The target is a cupin from Enterobacteriaceae, and the sequence shown may be a single domain of the protein. Its binding site spans a helix, strands and loops, and the binder is a nanobody.

Target sequence: MEINSVYRIAAGLEQVWQSRVLGAVGNSAIKVIKMGGEGIAAEAHDDFDELLLVLEGALPLVIDGRRFNLAAGDYCFVPKGAVHHVPAGSFGTLLLVDIRDAPLD

Starting nanobody: QVQLQESGGGLVQAGGSLRLSCAASGNVIGTGASGWYRQAPGKEREFVAAIMLLGNTEYADSVKGRFTISRDNAKNTVYLQMNSLKPEDTAVYYCASGNGKYWGQGTQVTVSS

Predicted structure:
Amino acid sequence: MEINSVYRIAAGLEQVWQSRVLGAVGNSAIKVIKMGGEGIAAEAHDDFDELLLVLEGALPLVIDGRRFNLAAGDYCFVPKGAVHHVPAGSFGTLLLVDIRDAPLD
Amino acid sequence: QVQLQESGGGLVQAGGSLRLSCAASGNVIGTGASGWYRQAPGKEREFVAAIMLLGNTEYADSVKGRFTISRDNAKNTVYLQMNSLKPEDTAVYYCASGNGKYWGQGTQVTVSS
């Protein structure tokens, strides 16, 4: 059993918006992302839901055309099939929970 | 209630430099993410730079290499060093701290050609 720092792991990632798997709980994968840059182009995941939880910083997020601004401590479920994207201006540390063996993003 | 106060704005010629300061009335600079945003007339507010809890930084692509964010936890202050200023940098600059919970009222930066 090891105690790790999500903030230290995220700060060490070389690329923004590249996820790092922290571990799994049952069928769920727990991942961390360093946010930043231009964000993410619009996408949808047809076969899984995901949880987005902002640990540090800010996340502008558009889901099905609706704009949300998440700050540290805020979370959002993105249902499967929902078209979502991240505009420019995100920064900080994002926790991502989706299914095990989901594509890394 | 935490209050943030920006200072250091003004008029500067293109190619020049300015240093913005953001002083917090409470102990929030070293305990979470702080950053700078800017808003030009008729445009949406845009992200400029942030410094995170561990001291790591992120920048908008338009300012990378020209702007540097830093902080002094003892003085409860975050800074934005702006070099090689361009007319496109003209805007009101806002400080945010406490992971985006607190915002200042802004300081005007005007870059003349």

Residues are numbered sequentially along each chain, with no antibody numbering scheme. All structures here are computed, and every effect on binding is judged from those models without any measurement.

At the start, the nanobody's framework residues Y37 and F47 and its CDR2 residues A50 and M52 gather around target F91. Further along CDR2, L53 makes a backbone hydrogen bond to target E56, L54 rests against target Y7 and R8, and N56 meets target A11. In CDR3, N99 touches target A72. Each candidate carries mutations made on the template, meaning the best design so far.

A50I+N56R appears highly detrimental to predicted binding. The small A50 lay against target F91 and N56 against target A11, but with both enlarged the model finds no reliable pose. Crowding is plausible, though either mutation could be responsible.

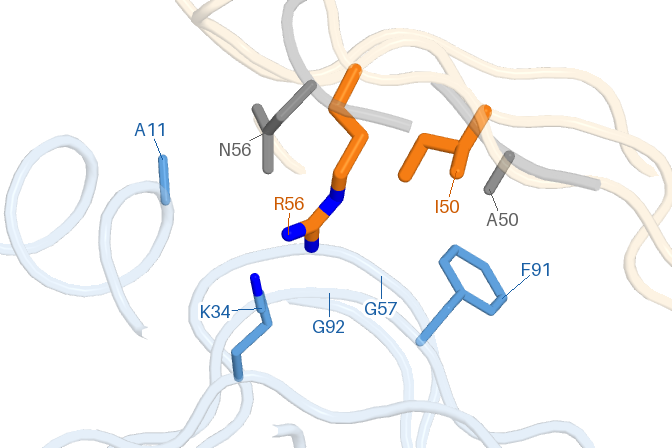
A50I+N56R near target A11, K34 and F91, with old side chains in gray, new ones in orange and target residues in blue. Each close-up shows one of several predicted models, with close polar atoms joined by dashes; the text counts only contacts that most of the models share.

A50V+M52Y appears to impair binding in the model. Both positions touched target F91, and M52 also reached target E56 and G92. The placement becomes uncertain, perhaps because a branched valine and a rigid ring adapt less readily than alanine and a flexible methionine.

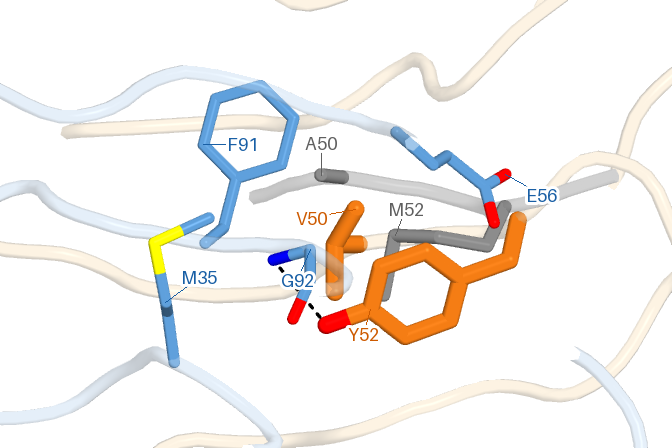
A50V+M52Y beside target E56, F91 and G92.

For I29F+L53K+E58S, the predicted binding outlook is positive. K53 keeps the backbone hydrogen bond and now also lies along target Y7 and E56, a sensible setting for a long, positively charged side chain. In CDR2, S58 removes a negative charge and only grazes target S90 and F91. Position 29 in CDR1 has no lasting contact before or after, and the nanobody's Y37 loses touch with target F91. The credit cannot be divided, and all three mutations enter the template.

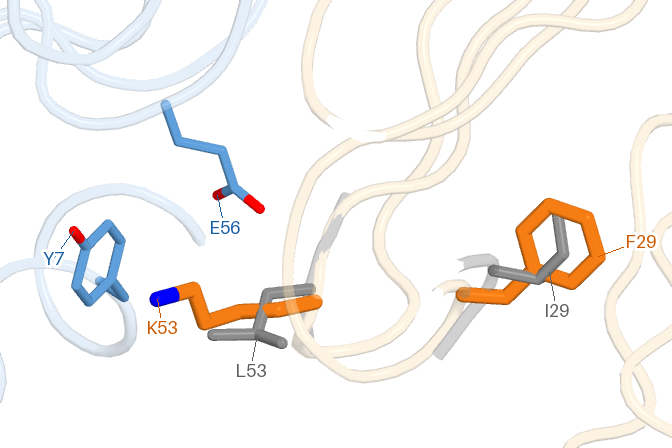
L53K and I29F, shown with target Y7 and E56.

Carrying A50Y+L54Q+N99D, the nanobody is expected to bind far more weakly than the template. The mutations put a large ring where alanine met target F91, a polar group where leucine met target Y7 and R8, and a charge where asparagine met target A72. No dependable pose emerges to tell these effects apart.

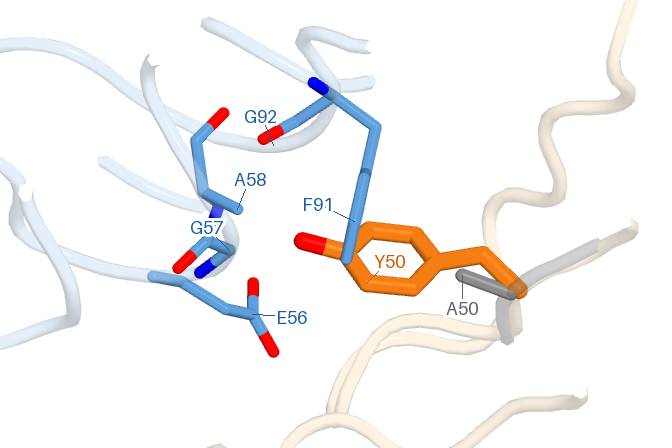
A50Y laid onto the earlier design's pose, near target E56, F91 and G92.

What N56L does to predicted binding is reduce it. Asparagine sat against target A11 on the helix, whereas leucine leaves it for target K34. That exchange seems a poor one, suggesting that the A11 contact is worth keeping.

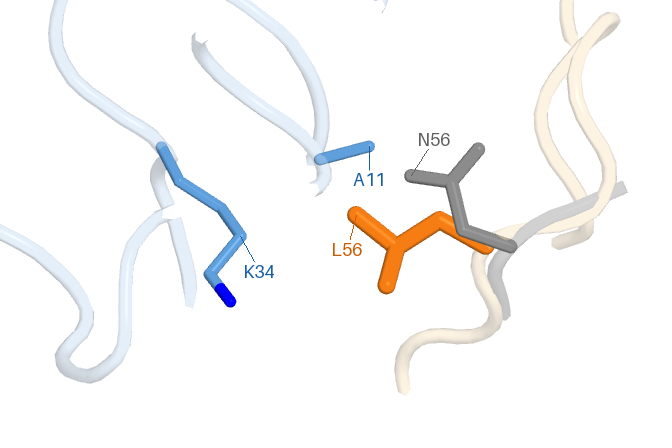
N56L with target A11 and K34.

A50Y+N56K appears very harmful to modelled binding. Larger side chains again replace those facing target F91 and A11, and the complex cannot be placed with confidence. Every candidate so far that enlarges A50 has fared worse, though always with other mutations present.

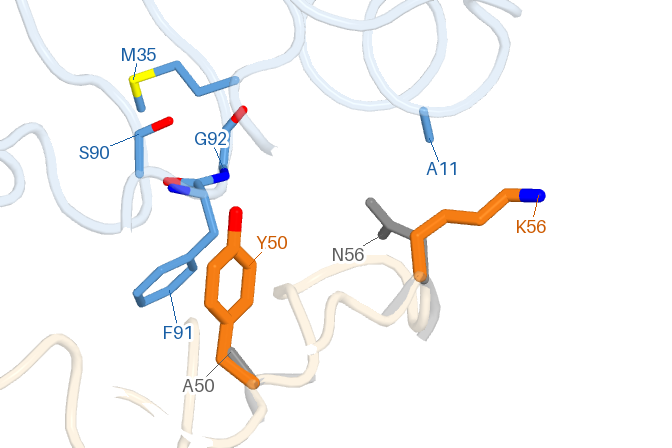
A50Y+N56K laid onto the earlier design's pose, near target A11, S90 and F91.

M52N+K53W+L54G appears to impair predicted binding severely. This stretch of CDR2 covered target F91, G92, E56, Y7 and R8. Shortening two hydrophobic side chains and replacing the lysine with a bulky ring probably removes much of that fit, and no trustworthy pose remains.

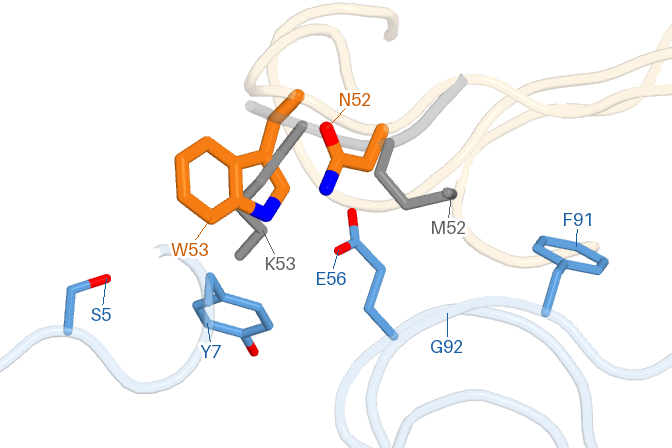
M52N and K53W laid onto the earlier design's pose, with target Y7, E56 and F91.

For A50M, the computed outlook is strongly negative. Methionine still touches target F91, but the pose shifts. The nanobody's Y37 gains contact with target F91 and G89, including a hydrogen bond to the G89 backbone, while M52 loses target F91 and K53 no longer lies along target E56. This single mutation suggests that extra bulk at position 50 displaces CDR2, at a cost the new contacts do not repay.

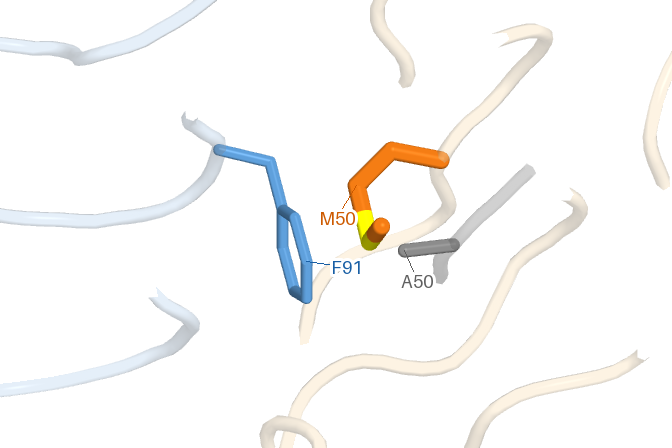
A50M beside target F91.

Carrying G32Y, the nanobody is predicted to be a stronger binder than the template. In CDR1, glycine only brushed target E56, and tyrosine makes no persistent contact, so the contacts do not explain the gain. Replacing a flexible glycine might steady the loop. G32Y joins the template.

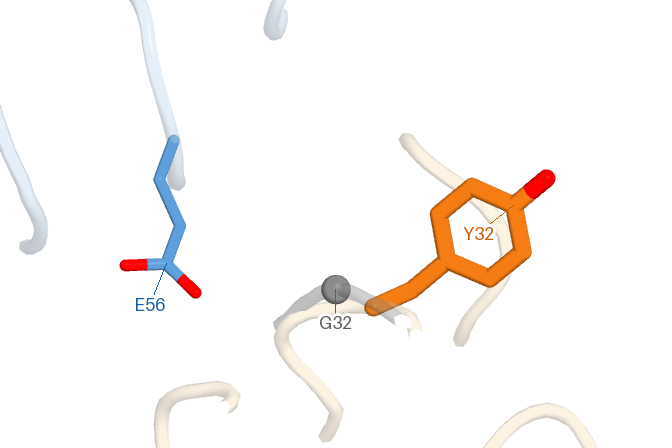
G32Y with target E56.

The L54I+S58H variant sharply reduces predicted binding. Isoleucine branches closer to the backbone than the leucine that fitted target Y7 and R8. Histidine adds a ring where serine skimmed target G36, S90 and F91. Either could disturb the fit, and the model offers no firm pose.

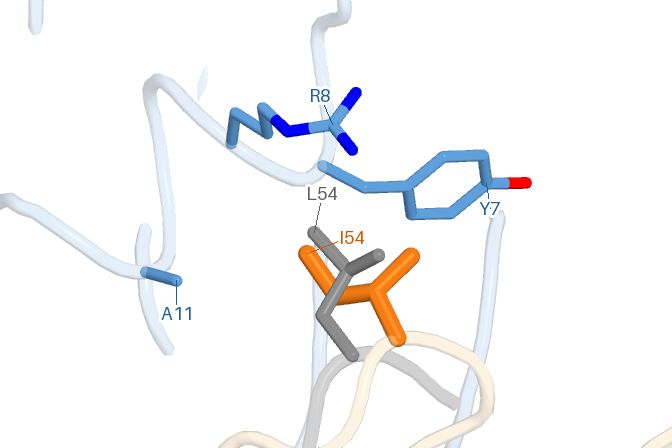
L54I near target Y7, R8 and A11.

K53R appears detrimental to computed binding. Arginine keeps the backbone hydrogen bond and the contact with target Y7, and it forms a salt bridge with target E56, though it no longer nestles against that residue. An attractive charge pair is therefore no guarantee of improvement, and the template keeps lysine.

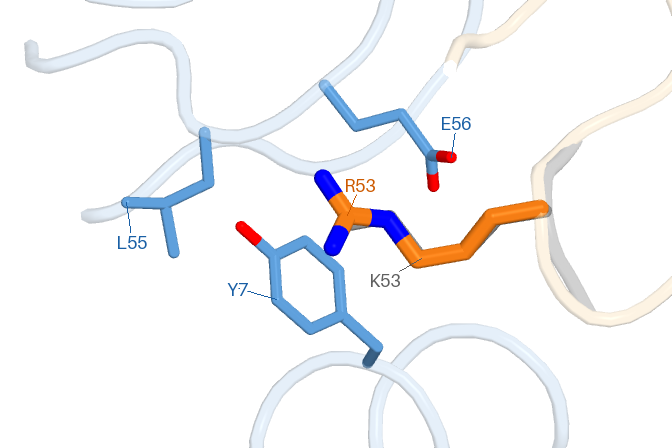
K53R with target Y7, L55 and E56.

T31L+K53R+L54V appears to weaken binding in the prediction. Position 31 in CDR1 stays clear of the target, V54 still meets target Y7 and R8, and R53 here retains the contacts that lysine made. The contacts leave the loss unexplained, although arginine is already unfavorable on its own.

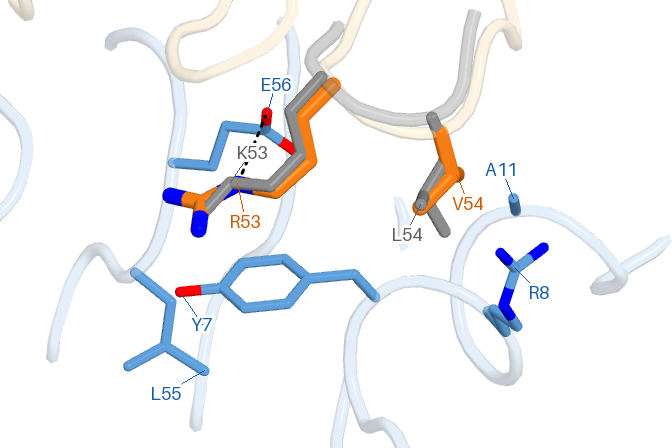
K53R and L54V with target Y7, R8 and E56.

For V28I+N56Y, the predicted outlook is neutral. Position 28 in CDR1 has no stable contact with either side chain. Tyrosine keeps the contact with target A11 and extends to target K34, but the template stays as it is.

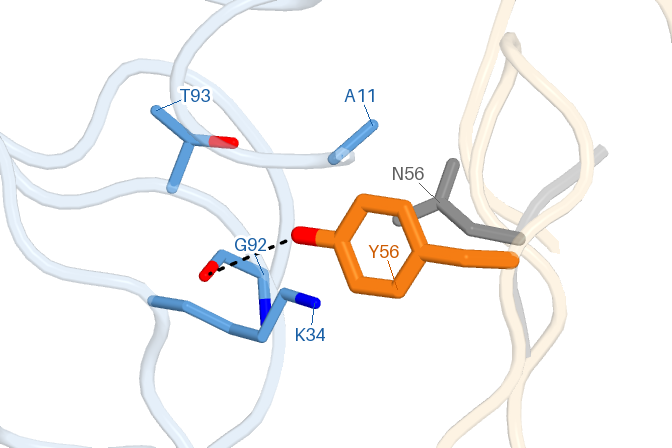
N56Y with target A11 and K34.

Carrying N56Y+K101R, the nanobody is expected to bind about as well as the template. Y56 again spans target A11 and K34, while the conservative swap in CDR3 leaves position 101 without a regular partner on the target.

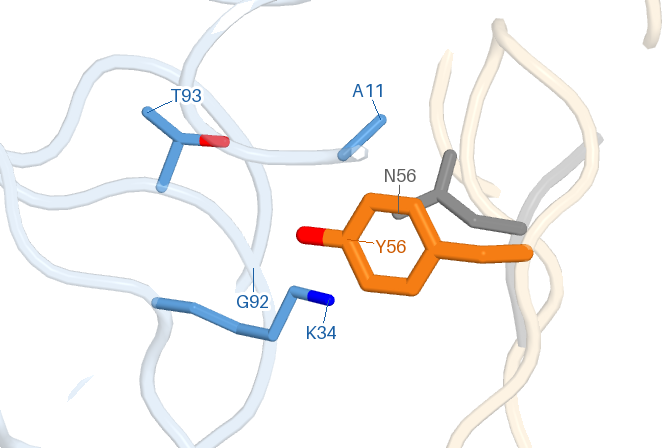
N56Y near target A11, K34 and G92.

What N56Y alone does to predicted binding is essentially nothing, which implies that V28I and K101R added little alongside it. Leucine and tyrosine both reach target K34, but only tyrosine also holds A11. That may be why tyrosine is tolerated, while the extra contact earns no gain.

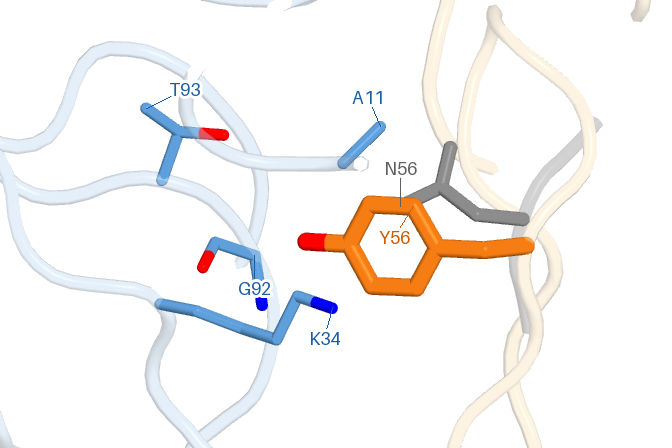
N56Y with target A11, K34 and T93.

S58D appears highly detrimental to modelled binding. Like serine, aspartate only grazes target G36, S90 and F91, now with M35 as well. The contacts hardly change, so the likely cost is a negative charge with no partner to offset it. This fits the earlier gain that included E58S.

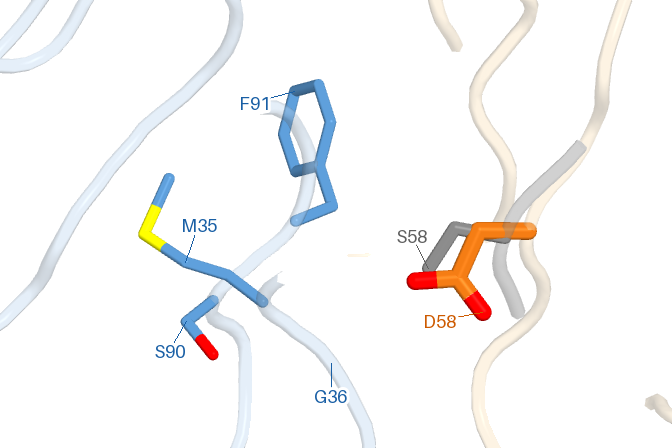
S58D with target M35, G36, S90 and F91.

V28I+G100L appears to improve predicted binding. I28 remains away from the target, while in CDR3 leucine lightly touches target A58 and A71, where glycine had no steady contact. These small nonpolar residues are a reasonable match for leucine, but G100L is never tested alone, so the gain belongs to the pair. Both enter the template.

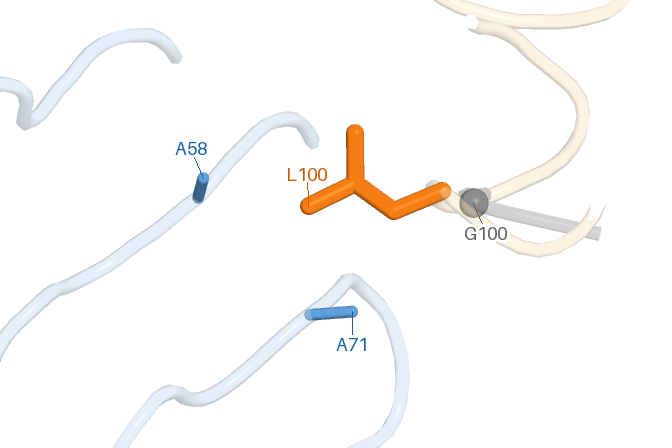
G100L with target A58 and A71.

For L54R+N56D+S58R, the computed outlook is strongly negative. Three CDR2 positions become charged, including the leucine that rested against target Y7 and R8. An arginine there might be repelled by R8, but without a credible pose no single cause can be assigned.

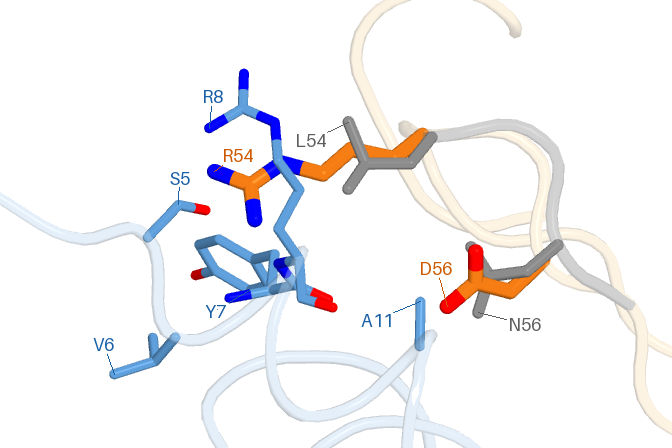
L54R and N56D laid onto the earlier design's pose, near target Y7, R8 and A11.

The best design overall carries V28I+I29F+G32Y+L53K+E58S+G100L. It is predicted to bind far better than the starting nanobody, with a confidently modelled interface.

Final nanobody: QVQLQESGGGLVQAGGSLRLSCAASGNIFGTYASGWYRQAPGKEREFVAAIMKLGNTSYADSVKGRFTISRDNAKNTVYLQMNSLKPEDTAVYYCASGNLKYWGQGTQVTVSS

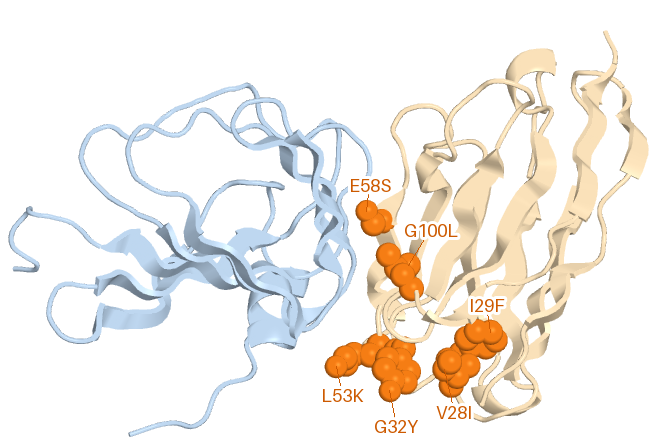
The whole final complex, with the target in pale blue, the nanobody in pale orange and side chains that differ from the start as orange spheres.

The predictions favor an interface carried mainly by CDR2. Target F91 is best met by the nanobody's aromatic F47, a small alanine at 50 and a flexible, hydrophobic methionine at 52. Lysine is preferred to arginine at 53, where it lies along target Y7 and E56 and keeps the backbone hydrogen bond. Leucine at 54 suits target Y7 and R8, although its replacements appear only in combinations. Position 56 does best with a residue that holds target A11, such as asparagine or tyrosine, and position 58 with a small, uncharged serine.

Around this core, the nanobody's A33 meets target E56 and N99 meets target A72, while its D61 sits close to the like-charged target E38, an arrangement left untested. The models also favor tyrosine at 32 and leucine at 100 together with I28, despite little direct contact. They argue against bulk at 50, a negative charge at 58, and any new contact gained by giving up the existing CDR2 fit.